Q: The target is a site-specific integrase from an unclassified Flavobacterium, and the binder is an 87-residue miniprotein.
Target sequence: MTNYLKKFQDYLQLERNYSSHTVLAYSKDLLFFQSHLAKHFEEDNLLNVNYNQIRSWIIFLSENEISNTSINRKIASLKAFYKYLLKSKQID
Starting binder: MPTEEEVERLARRTAELIEESGDDMAEALRRVKEELERDPGSKAFAFNTLIDIAERTDDEGVDEEVDRMQVELAKELPQDELAIVFR
The structures and the verdicts on binding are all computed from modelled complexes, not measured. The first variant puts threonine in place of Glu76 and tyrosine in place of Phe86. Glu76, in helix 4, only grazes the target's Arg55; Phe86, in helix 5, packs against the target's Tyr51, Ile54, Ile75, Leu78 and Lys79. What happens?

A: It comes out behind in the prediction, so the starting design remains the baseline. The model finds no reliable placement for the variant, so there are no new contacts to read. Tyrosine keeps the ring but adds a polar hydroxyl, which may suit this largely greasy patch less well. The change at 76 came along with it, so the blame can't be assigned.

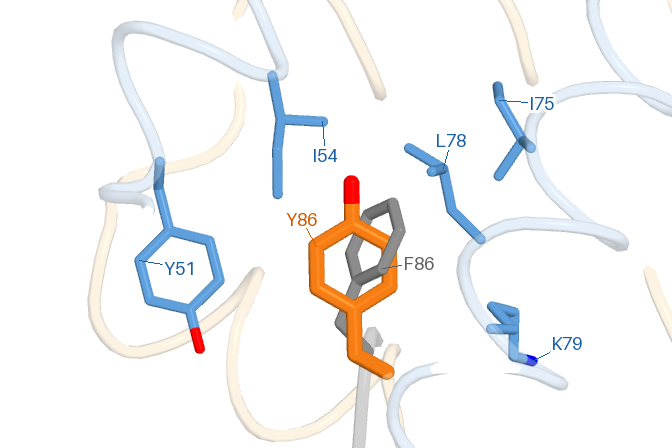
Tyrosine in place of Phe86, with the old side chain in gray, the new one in orange and the target's Tyr51, Ile54, Ile75, Leu78 and Lys79 in blue. Here and below, any dashes link polar atoms that lie close in one sampled model; only those that persist from model to model count as bonds in the text.

Q: Next, methionine replaces Leu77 and aspartate replaces Gln79. Leu77 sits in the loop before helix 5, its backbone hydrogen-bonded to the target's Arg55. Gln79, at the start of that helix, packs on the target's Tyr51.

A: This pair is strongly favored by the calculation and becomes the new baseline. Met77 keeps the backbone bond. Asp79 still packs on Tyr51 and adds a salt bridge to Arg55, a natural match of negative with positive and the likeliest source of the gain, though the two mutations were not separated. Elsewhere, the binder's Arg68 now packs on the target's Asn68, while Lys75 loses a backbone bond to Arg55.

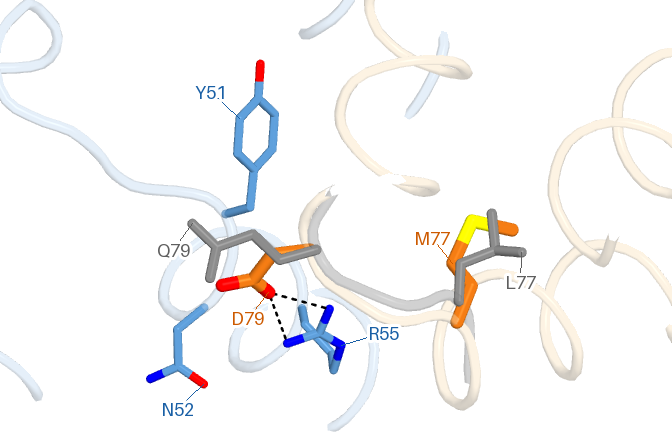
Aspartate in place of Gln79 and methionine in place of Leu77, near the target's Tyr51, Asn52 and Arg55.

Q: From there, phenylalanine replaces Val71 and lysine replaces Leu82. Val71, in helix 4, packs on the target's Asn68 and Ile71; Leu82, in helix 5, on its Tyr51 and Arg55.

A: The modelled interface deteriorates badly, and the baseline stands. The binder settles elsewhere: Phe71 meets the target's Ala38 and Asp44, while Lys82 lies against Phe32 and Ser35 and hydrogen-bonds to the backbone of Ser35. One plausible cause is charge, since a lysine at 82 would have faced the positive Arg55 in the old pose.

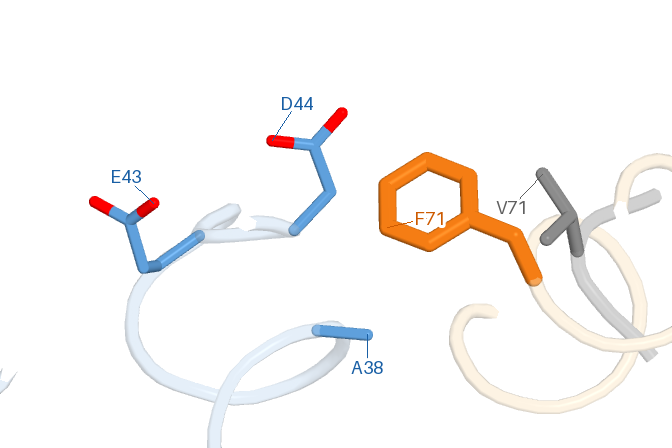
Phenylalanine in place of Val71, with the old binder laid onto the new pose and the target's Ala38, Glu43 and Asp44 shown.

Q: What about glycine in place of Ala74 and leucine in place of Lys75? Both are in helix 4. Ala74 packs on the target's Ile58; Lys75 packs on Ile59 and Ser62 and hydrogen-bonds to Ser62.

A: Predicted affinity decreases sharply, and neither mutation is kept. No dependable pose emerges. Leucine cannot make the hydrogen bond that Lys75 makes to Ser62, which may contribute, but the glycine could matter as well.

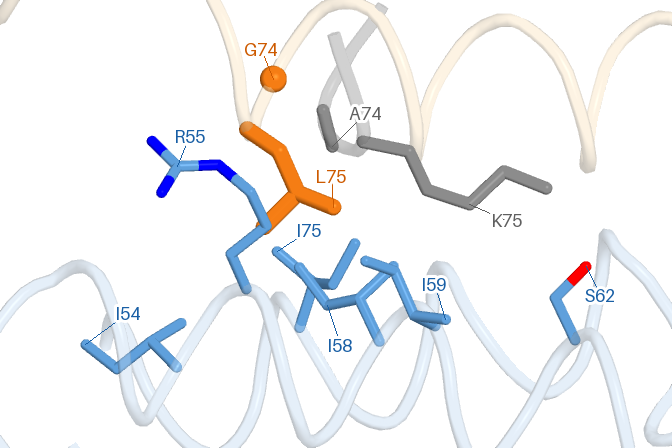
Leucine in place of Lys75 and glycine in place of Ala74, with the variant laid onto the earlier design's pose and the target's Ile54, Arg55, Ile58, Ile59, Ser62 and Ile75 shown.

Q: Now alanine replaces Asn48 and leucine replaces Gln70. Asn48, in helix 3, has no lasting contact with the target in the baseline, and Gln70, in helix 4, has only a slight one with Asn72.

A: The variant comes out ahead in the prediction and is carried forward. Leu70 packs on the target's Asn72 and Ile75, and the pose shifts so that the binder's Phe47 and Ile51 also reach Ile75, with Ile51 touching Ala76 too. In exchange, Asp67 gives up its contacts with Asn68 and Thr69. A greasy side chain facing Ile75 is a reasonable explanation; Ala48 touches nothing, though its part was not tested alone.

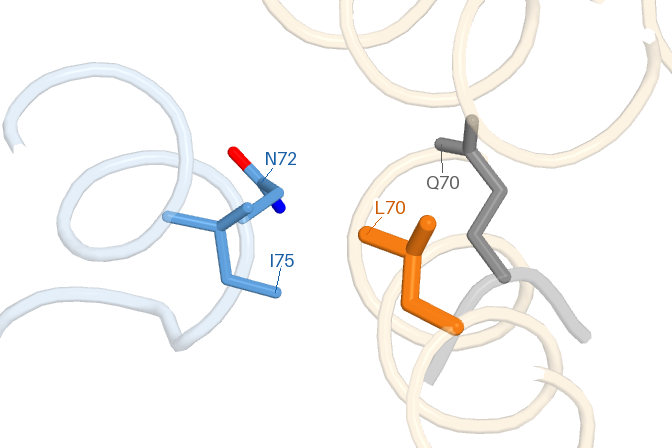
Leucine in place of Gln70, beside the target's Asn72 and Ile75.

Q: The next variant has three mutations: serine for Asp52, glycine for Asp67 and alanine for Val71. Asp52, in helix 3, has no steady contact. In helix 4, Asp67 packs on the target's Ser70 and Ile71, and its side chain hydrogen-bonds to Asn72 and to the backbone of Ile71 and Asn72. Val71 now packs on Ser62.

A: It is disfavored by the calculation, and the baseline is unchanged. Ser52 remains idle. Gly67 keeps only a backbone bond to Asn72, and Ala71 merely brushes Ile58 and Ser62. Asp63 and Val85 gain backbone bonds, to Asn72 and Lys79, but Val66 and Leu70 stop packing on Asn72. The smaller side chain at 71 may cost useful contact, but the trio leaves each share unknown.

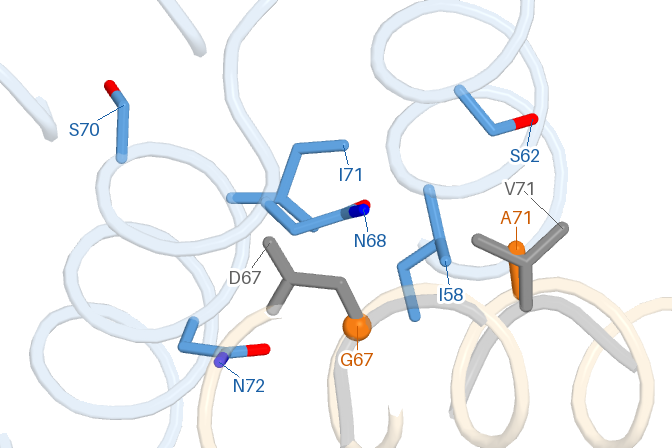
Glycine in place of Asp67 and alanine in place of Val71, with the target's Ile58, Ser62, Asn68, Ser70, Ile71 and Asn72.

Q: Consider alanine in place of Val7, leucine in place of Phe47 and valine in place of Phe86. Val7, in helix 1, just touches the target's Lys83. Phe47, in helix 3, packs on Ile75, and Phe86 on Ile54, Leu78 and Lys79.

A: The prediction puts this one far behind, so all three are dropped. The model gives no trustworthy pose. Every replacement is smaller than the original, and the likely cost is lost greasy surface, most of all where the two aromatic rings were.

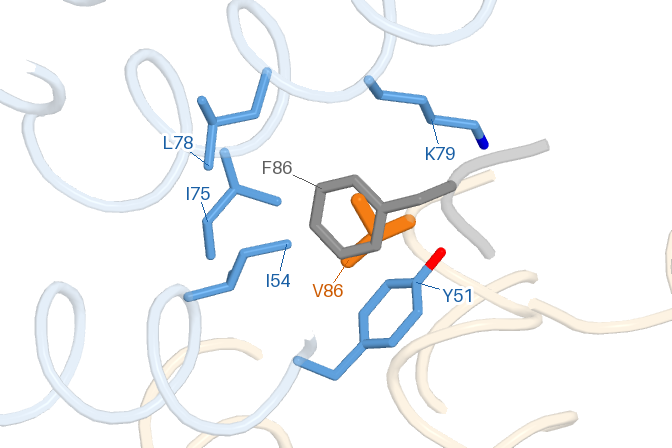
Valine in place of Phe86, with the target's Tyr51, Ile54, Ile75, Leu78 and Lys79.

Q: Then arginine replaces Met1, lysine replaces Val71 and tryptophan replaces Lys75. Met1, at the chain's start, barely meets the target's Asp92; Val71 packs on Ser62 and Lys75 on Ile59.

A: Predicted affinity falls by a large margin, and the baseline holds. Yet the listed contacts are the same as before: Arg1 near Asp92, Lys71 on Ser62, Trp75 on Ile59. They do not explain the result.

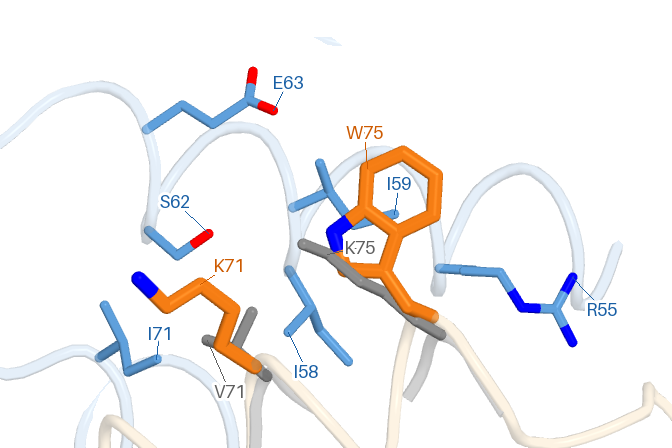
Lysine in place of Val71 and tryptophan in place of Lys75, near the target's Arg55, Ile58, Ile59, Ser62, Glu63 and Ile71.

Q: At the chain's end, arginine replaces Phe86 and isoleucine replaces Arg87. Phe86 still packs on the target's Ile54, Leu78 and Lys79; Arg87 packs on Leu86 and bonds through its backbone to Lys83.

A: The modelled interface is much worse, and the pair is discarded. No clear pose is found. An arginine at 86 would bring positive charge towards the target's Lys79, a probable handicap, though the change at 87 is not separated from it.

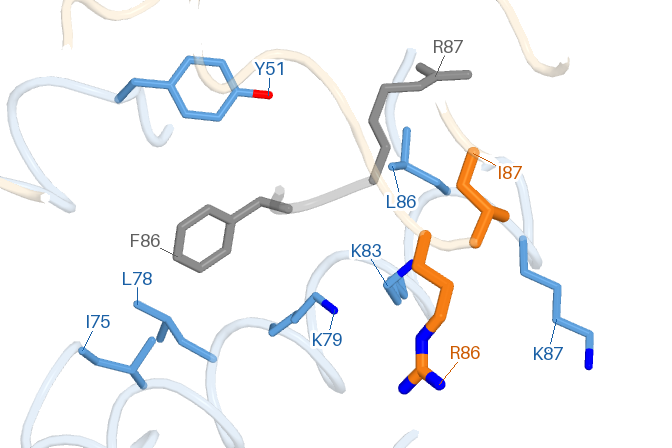
Arginine in place of Phe86 and isoleucine in place of Arg87, with the variant laid onto the earlier design's pose and the target's Tyr51, Ile75, Leu78, Lys79, Lys83, Leu86 and Lys87 shown.

Q: Isoleucine now replaces Leu70, which packs on the target's Asn72 and Ile75, and glycine replaces Phe86, with its contacts to Ile54, Leu78 and Lys79.

A: This falls far behind in the prediction and is not adopted. The binder takes a different pose in which Ile70 only skims Ile58 and Gly86 touches nothing steadily. Glycine has no side chain to fill the place of the ring, which probably hurts, but the isoleucine may share the blame.

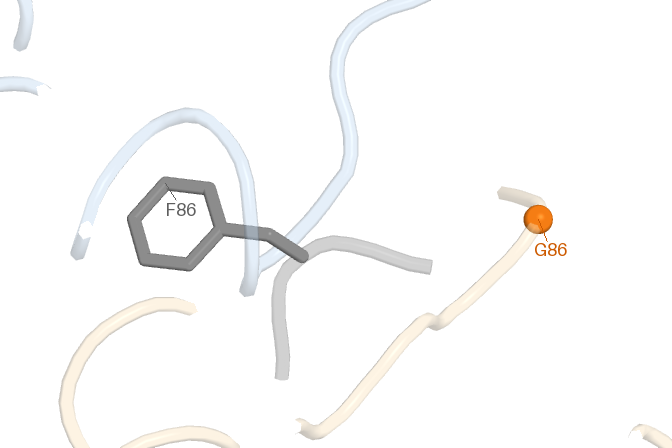
Glycine in place of Phe86, with the old binder laid onto the new pose and no target residue close enough to be drawn.

Q: How do tryptophan in place of Phe47, threonine in place of Glu55 and tyrosine in place of Leu82 fare together? Phe47 packs on the target's Ile75, Glu55, also in helix 3, scarcely meets Ala76, and Leu82 packs on Tyr51 and Arg55.

A: The calculation strongly disfavors them, and the baseline stays put. The pose changes again. Trp47 gathers Tyr51, Ile54, Arg55 and Ile58, but Thr55 and Tyr82 make only faint contacts, the first with Tyr82, Lys83 and Leu86 of the target, the second with Asn52. Tryptophan's extra bulk may not fit the original arrangement.

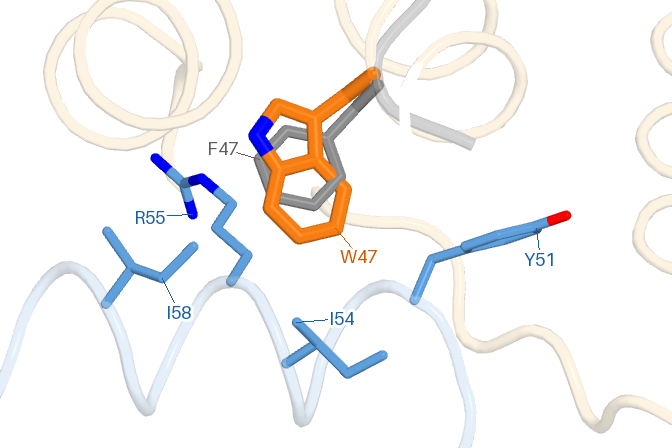
Tryptophan in place of Phe47, with the old binder laid onto the new pose and the target's Tyr51, Ile54, Arg55 and Ile58 shown.

Q: Three helix 5 mutations follow: glutamate for Asp79, isoleucine for Leu82 and arginine for Val85. Asp79 holds the salt bridge to the target's Arg55 and packs on Tyr51, Leu82 packs on both of those residues, and Val85 packs on Lys79.

A: Predicted affinity decreases heavily, and none is retained. The model offers no firm pose. Arginine at 85 would set positive charge against Lys79, one likely problem; whether glutamate could replace aspartate alone remains open.

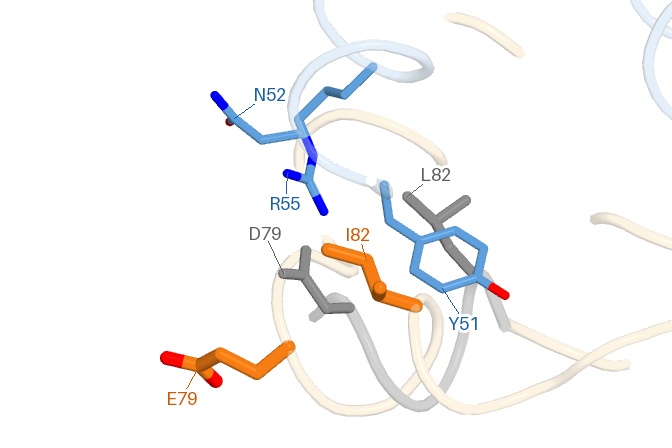
Isoleucine in place of Leu82 and glutamate in place of Asp79, with the variant laid onto the earlier design's pose and the target's Tyr51, Asn52 and Arg55 shown.

Q: What if arginine replaces Leu70 and serine replaces Ala83? Leu70 packs on the target's Asn72 and Ile75, and Ala83, in helix 5, on Tyr51.

A: The variant ranks far below the baseline, which therefore remains. Arg70 hydrogen-bonds to Asn72 but no longer packs on Ile75, and Ser83 keeps Tyr51. Phe47 also leaves Ile75, Ile51 leaves Ala76 and Val66 leaves Asn72, while Val85 gains a backbone bond to Lys79. A charged side chain is probably a poor partner for greasy Ile75.

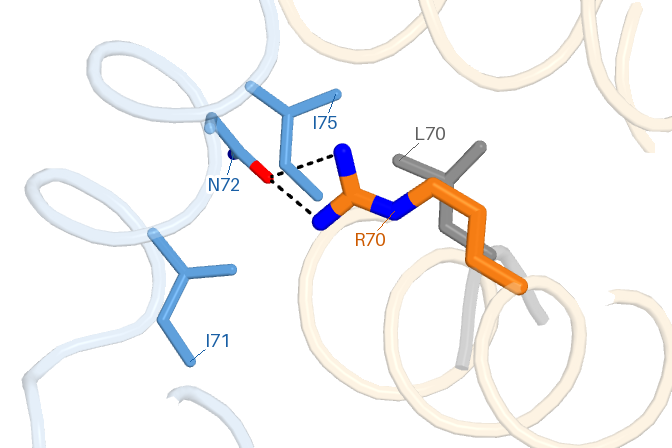
Arginine in place of Leu70, with the target's Ile71, Asn72 and Ile75.

Q: Leucine replaces Ile51, serine replaces Asp63 and glycine replaces Asp67. Ile51 packs on the target's Ile75 and Ala76; Asp63, in helix 4, hydrogen-bonds to Asn72; Asp67 has its bonds around Ile71 and Asn72.

A: Here the modelled interface improves, and all three mutations enter the baseline. Leu51 keeps Ile75, Ser63 bonds to both Thr69 and Asn72, and Gly67 retains a backbone bond to Asn72. Glu64 now hydrogen-bonds to Asn68 and Val71 packs on Ile71, though Val66 and Leu70 lose Asn72. The added polar bonds may outweigh those Asp67 gave up, but no single mutation can claim the gain.

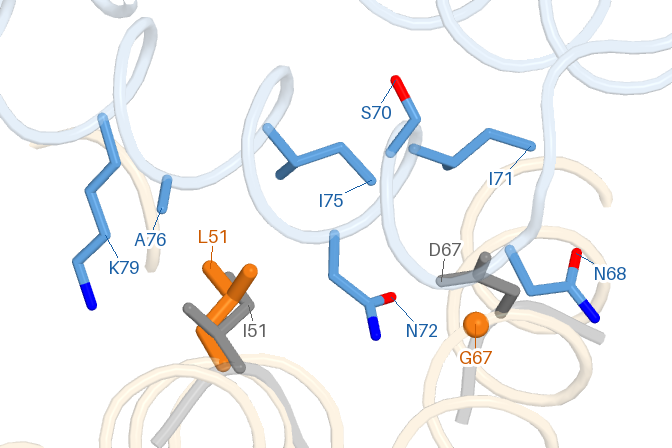
Glycine in place of Asp67 and leucine in place of Ile51, with the target's Asn68, Ser70, Ile71, Asn72, Ile75, Ala76 and Lys79.

Q: Next come arginine for Glu55, arginine for Glu64 and leucine for Phe86. Glu55 packs on the target's Ala76, Glu64 packs on and hydrogen-bonds to Asn68, and Phe86 packs on Ile54, Leu78 and Lys79.

A: The variant comes out behind, and the baseline survives. Arg55 finds no steady partner, Arg64 keeps only its backbone bond to Asn68, and Leu86 touches Tyr51 and Ile54 but not Leu78 or Lys79. Val85 gains a backbone bond to Lys79, while Arg87 loses its bond to the backbone of Asp92. The drop fits this overall loss of contact.

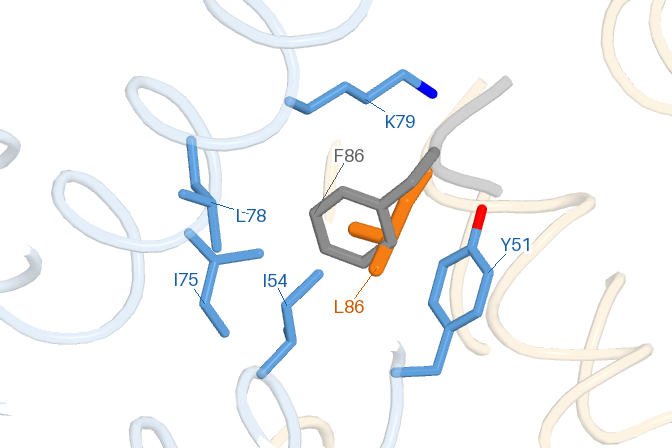
Leucine in place of Phe86, with the target's Tyr51, Ile54, Ile75, Leu78 and Lys79.

Q: Suppose isoleucine returns in place of Leu51, aspartate returns in place of Ser63, and asparagine replaces Gly67. Leu51 packs on the target's Ile75, Ser63 bonds to Thr69 and Asn72, and Gly67 bonds through its backbone to Asn72.

A: It is heavily disfavored, and the baseline keeps its leucine, serine and glycine. Ile51 actually touches more, namely Ile75, Ala76 and Lys79; Asp63 keeps the same bonds; Asn67 packs on Asn68 and Ile71 and bonds to Asn72. But Glu64 loses its hydrogen bonds to Asn68 and Val71 leaves Ile71. Those losses may matter, though the contacts give a mixed picture.

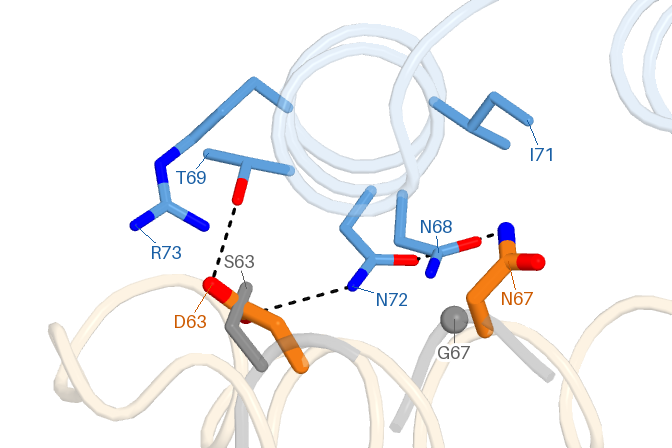
Aspartate in place of Ser63 and asparagine in place of Gly67, with the target's Asn68, Thr69, Ile71, Asn72 and Arg73.

Q: And glutamate in place of Asp52, aspartate in place of Ser63 and leucine in place of Met77? Asp52 has no steady contact, Ser63 bonds to Thr69 and Asn72, and Met77 bonds through its backbone to Arg55.

A: Predicted affinity drops steeply, and the mutations are rejected. Glu52 just reaches Lys79, Asp63 keeps Asn72 but only packs on Thr69, and Leu77 preserves the backbone bond. Glu64 loses its side-chain bond to Asn68. These modest changes do not fully account for so large a fall.

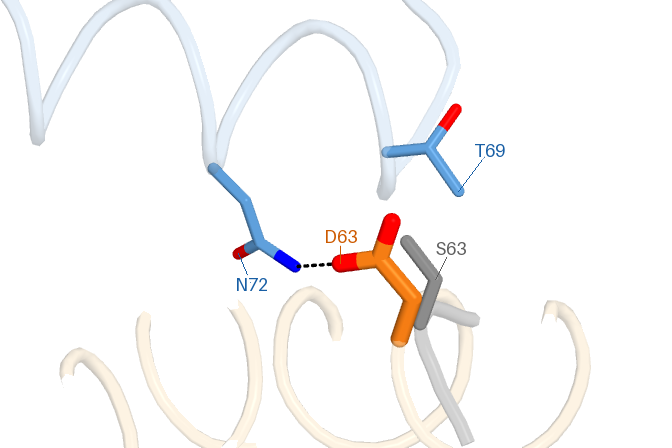
Aspartate in place of Ser63, beside the target's Thr69 and Asn72.

Q: Which design finishes best?

A: The one that adopted leucine 51, serine 63 and glycine 67, on top of Ala48, Leu70, Met77 and Asp79. It is predicted to be far better than the start.
Final binder: MPTEEEVERLARRTAELIEESGDDMAEALRRVKEELERDPGSKAFAFATLLDIAERTDDEGVSEEVGRMLVELAKEMPDDELAIVFR

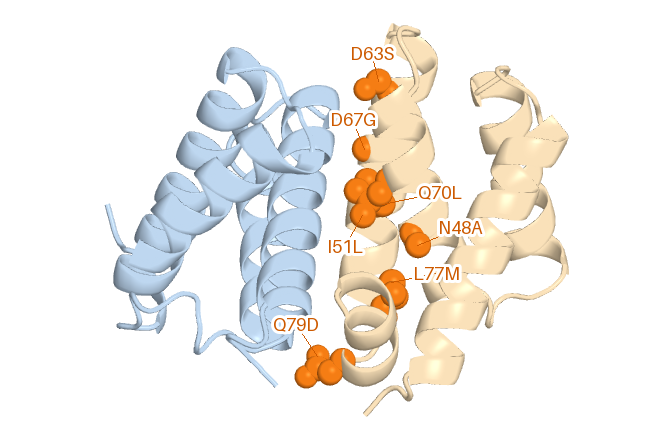
The whole final complex, with the target in pale blue, the binder in pale orange and the side chains that differ from the start as orange spheres.

Q: What, then, does this target want from a binder?

A: The predictions favor a greasy face with a few well-placed polar contacts. Phe86 serves the patch around Ile54, Leu78 and Lys79: tyrosine, valine, arginine, glycine and leucine there all appear in losing variants, though always with other mutations. Leu70, Leu51 and Phe47 face Ile75, where greasy side chains fit; arginine at 70 loses that packing. Leu82 lies along Tyr51 and Arg55, and lysine, tyrosine and isoleucine there all sit in losing combinations.

Near Arg55, an acidic side chain at 79 looks valuable, with aspartate the better supported choice. Around Asn68, Thr69 and Asn72, the favored set is Ser63, Glu64 and Gly67, best treated as a group, since glycine at 67 appears in both a losing and a winning variant. Val71 and Lys75 are also safest kept, although the contacts do not always show why.

What to avoid is positive charge facing Arg55 or Lys79, shrinking the large greasy side chains, and bulk that may push the binder into another pose. Because mutations were tried in groups, these remain leanings, not rules for single residues.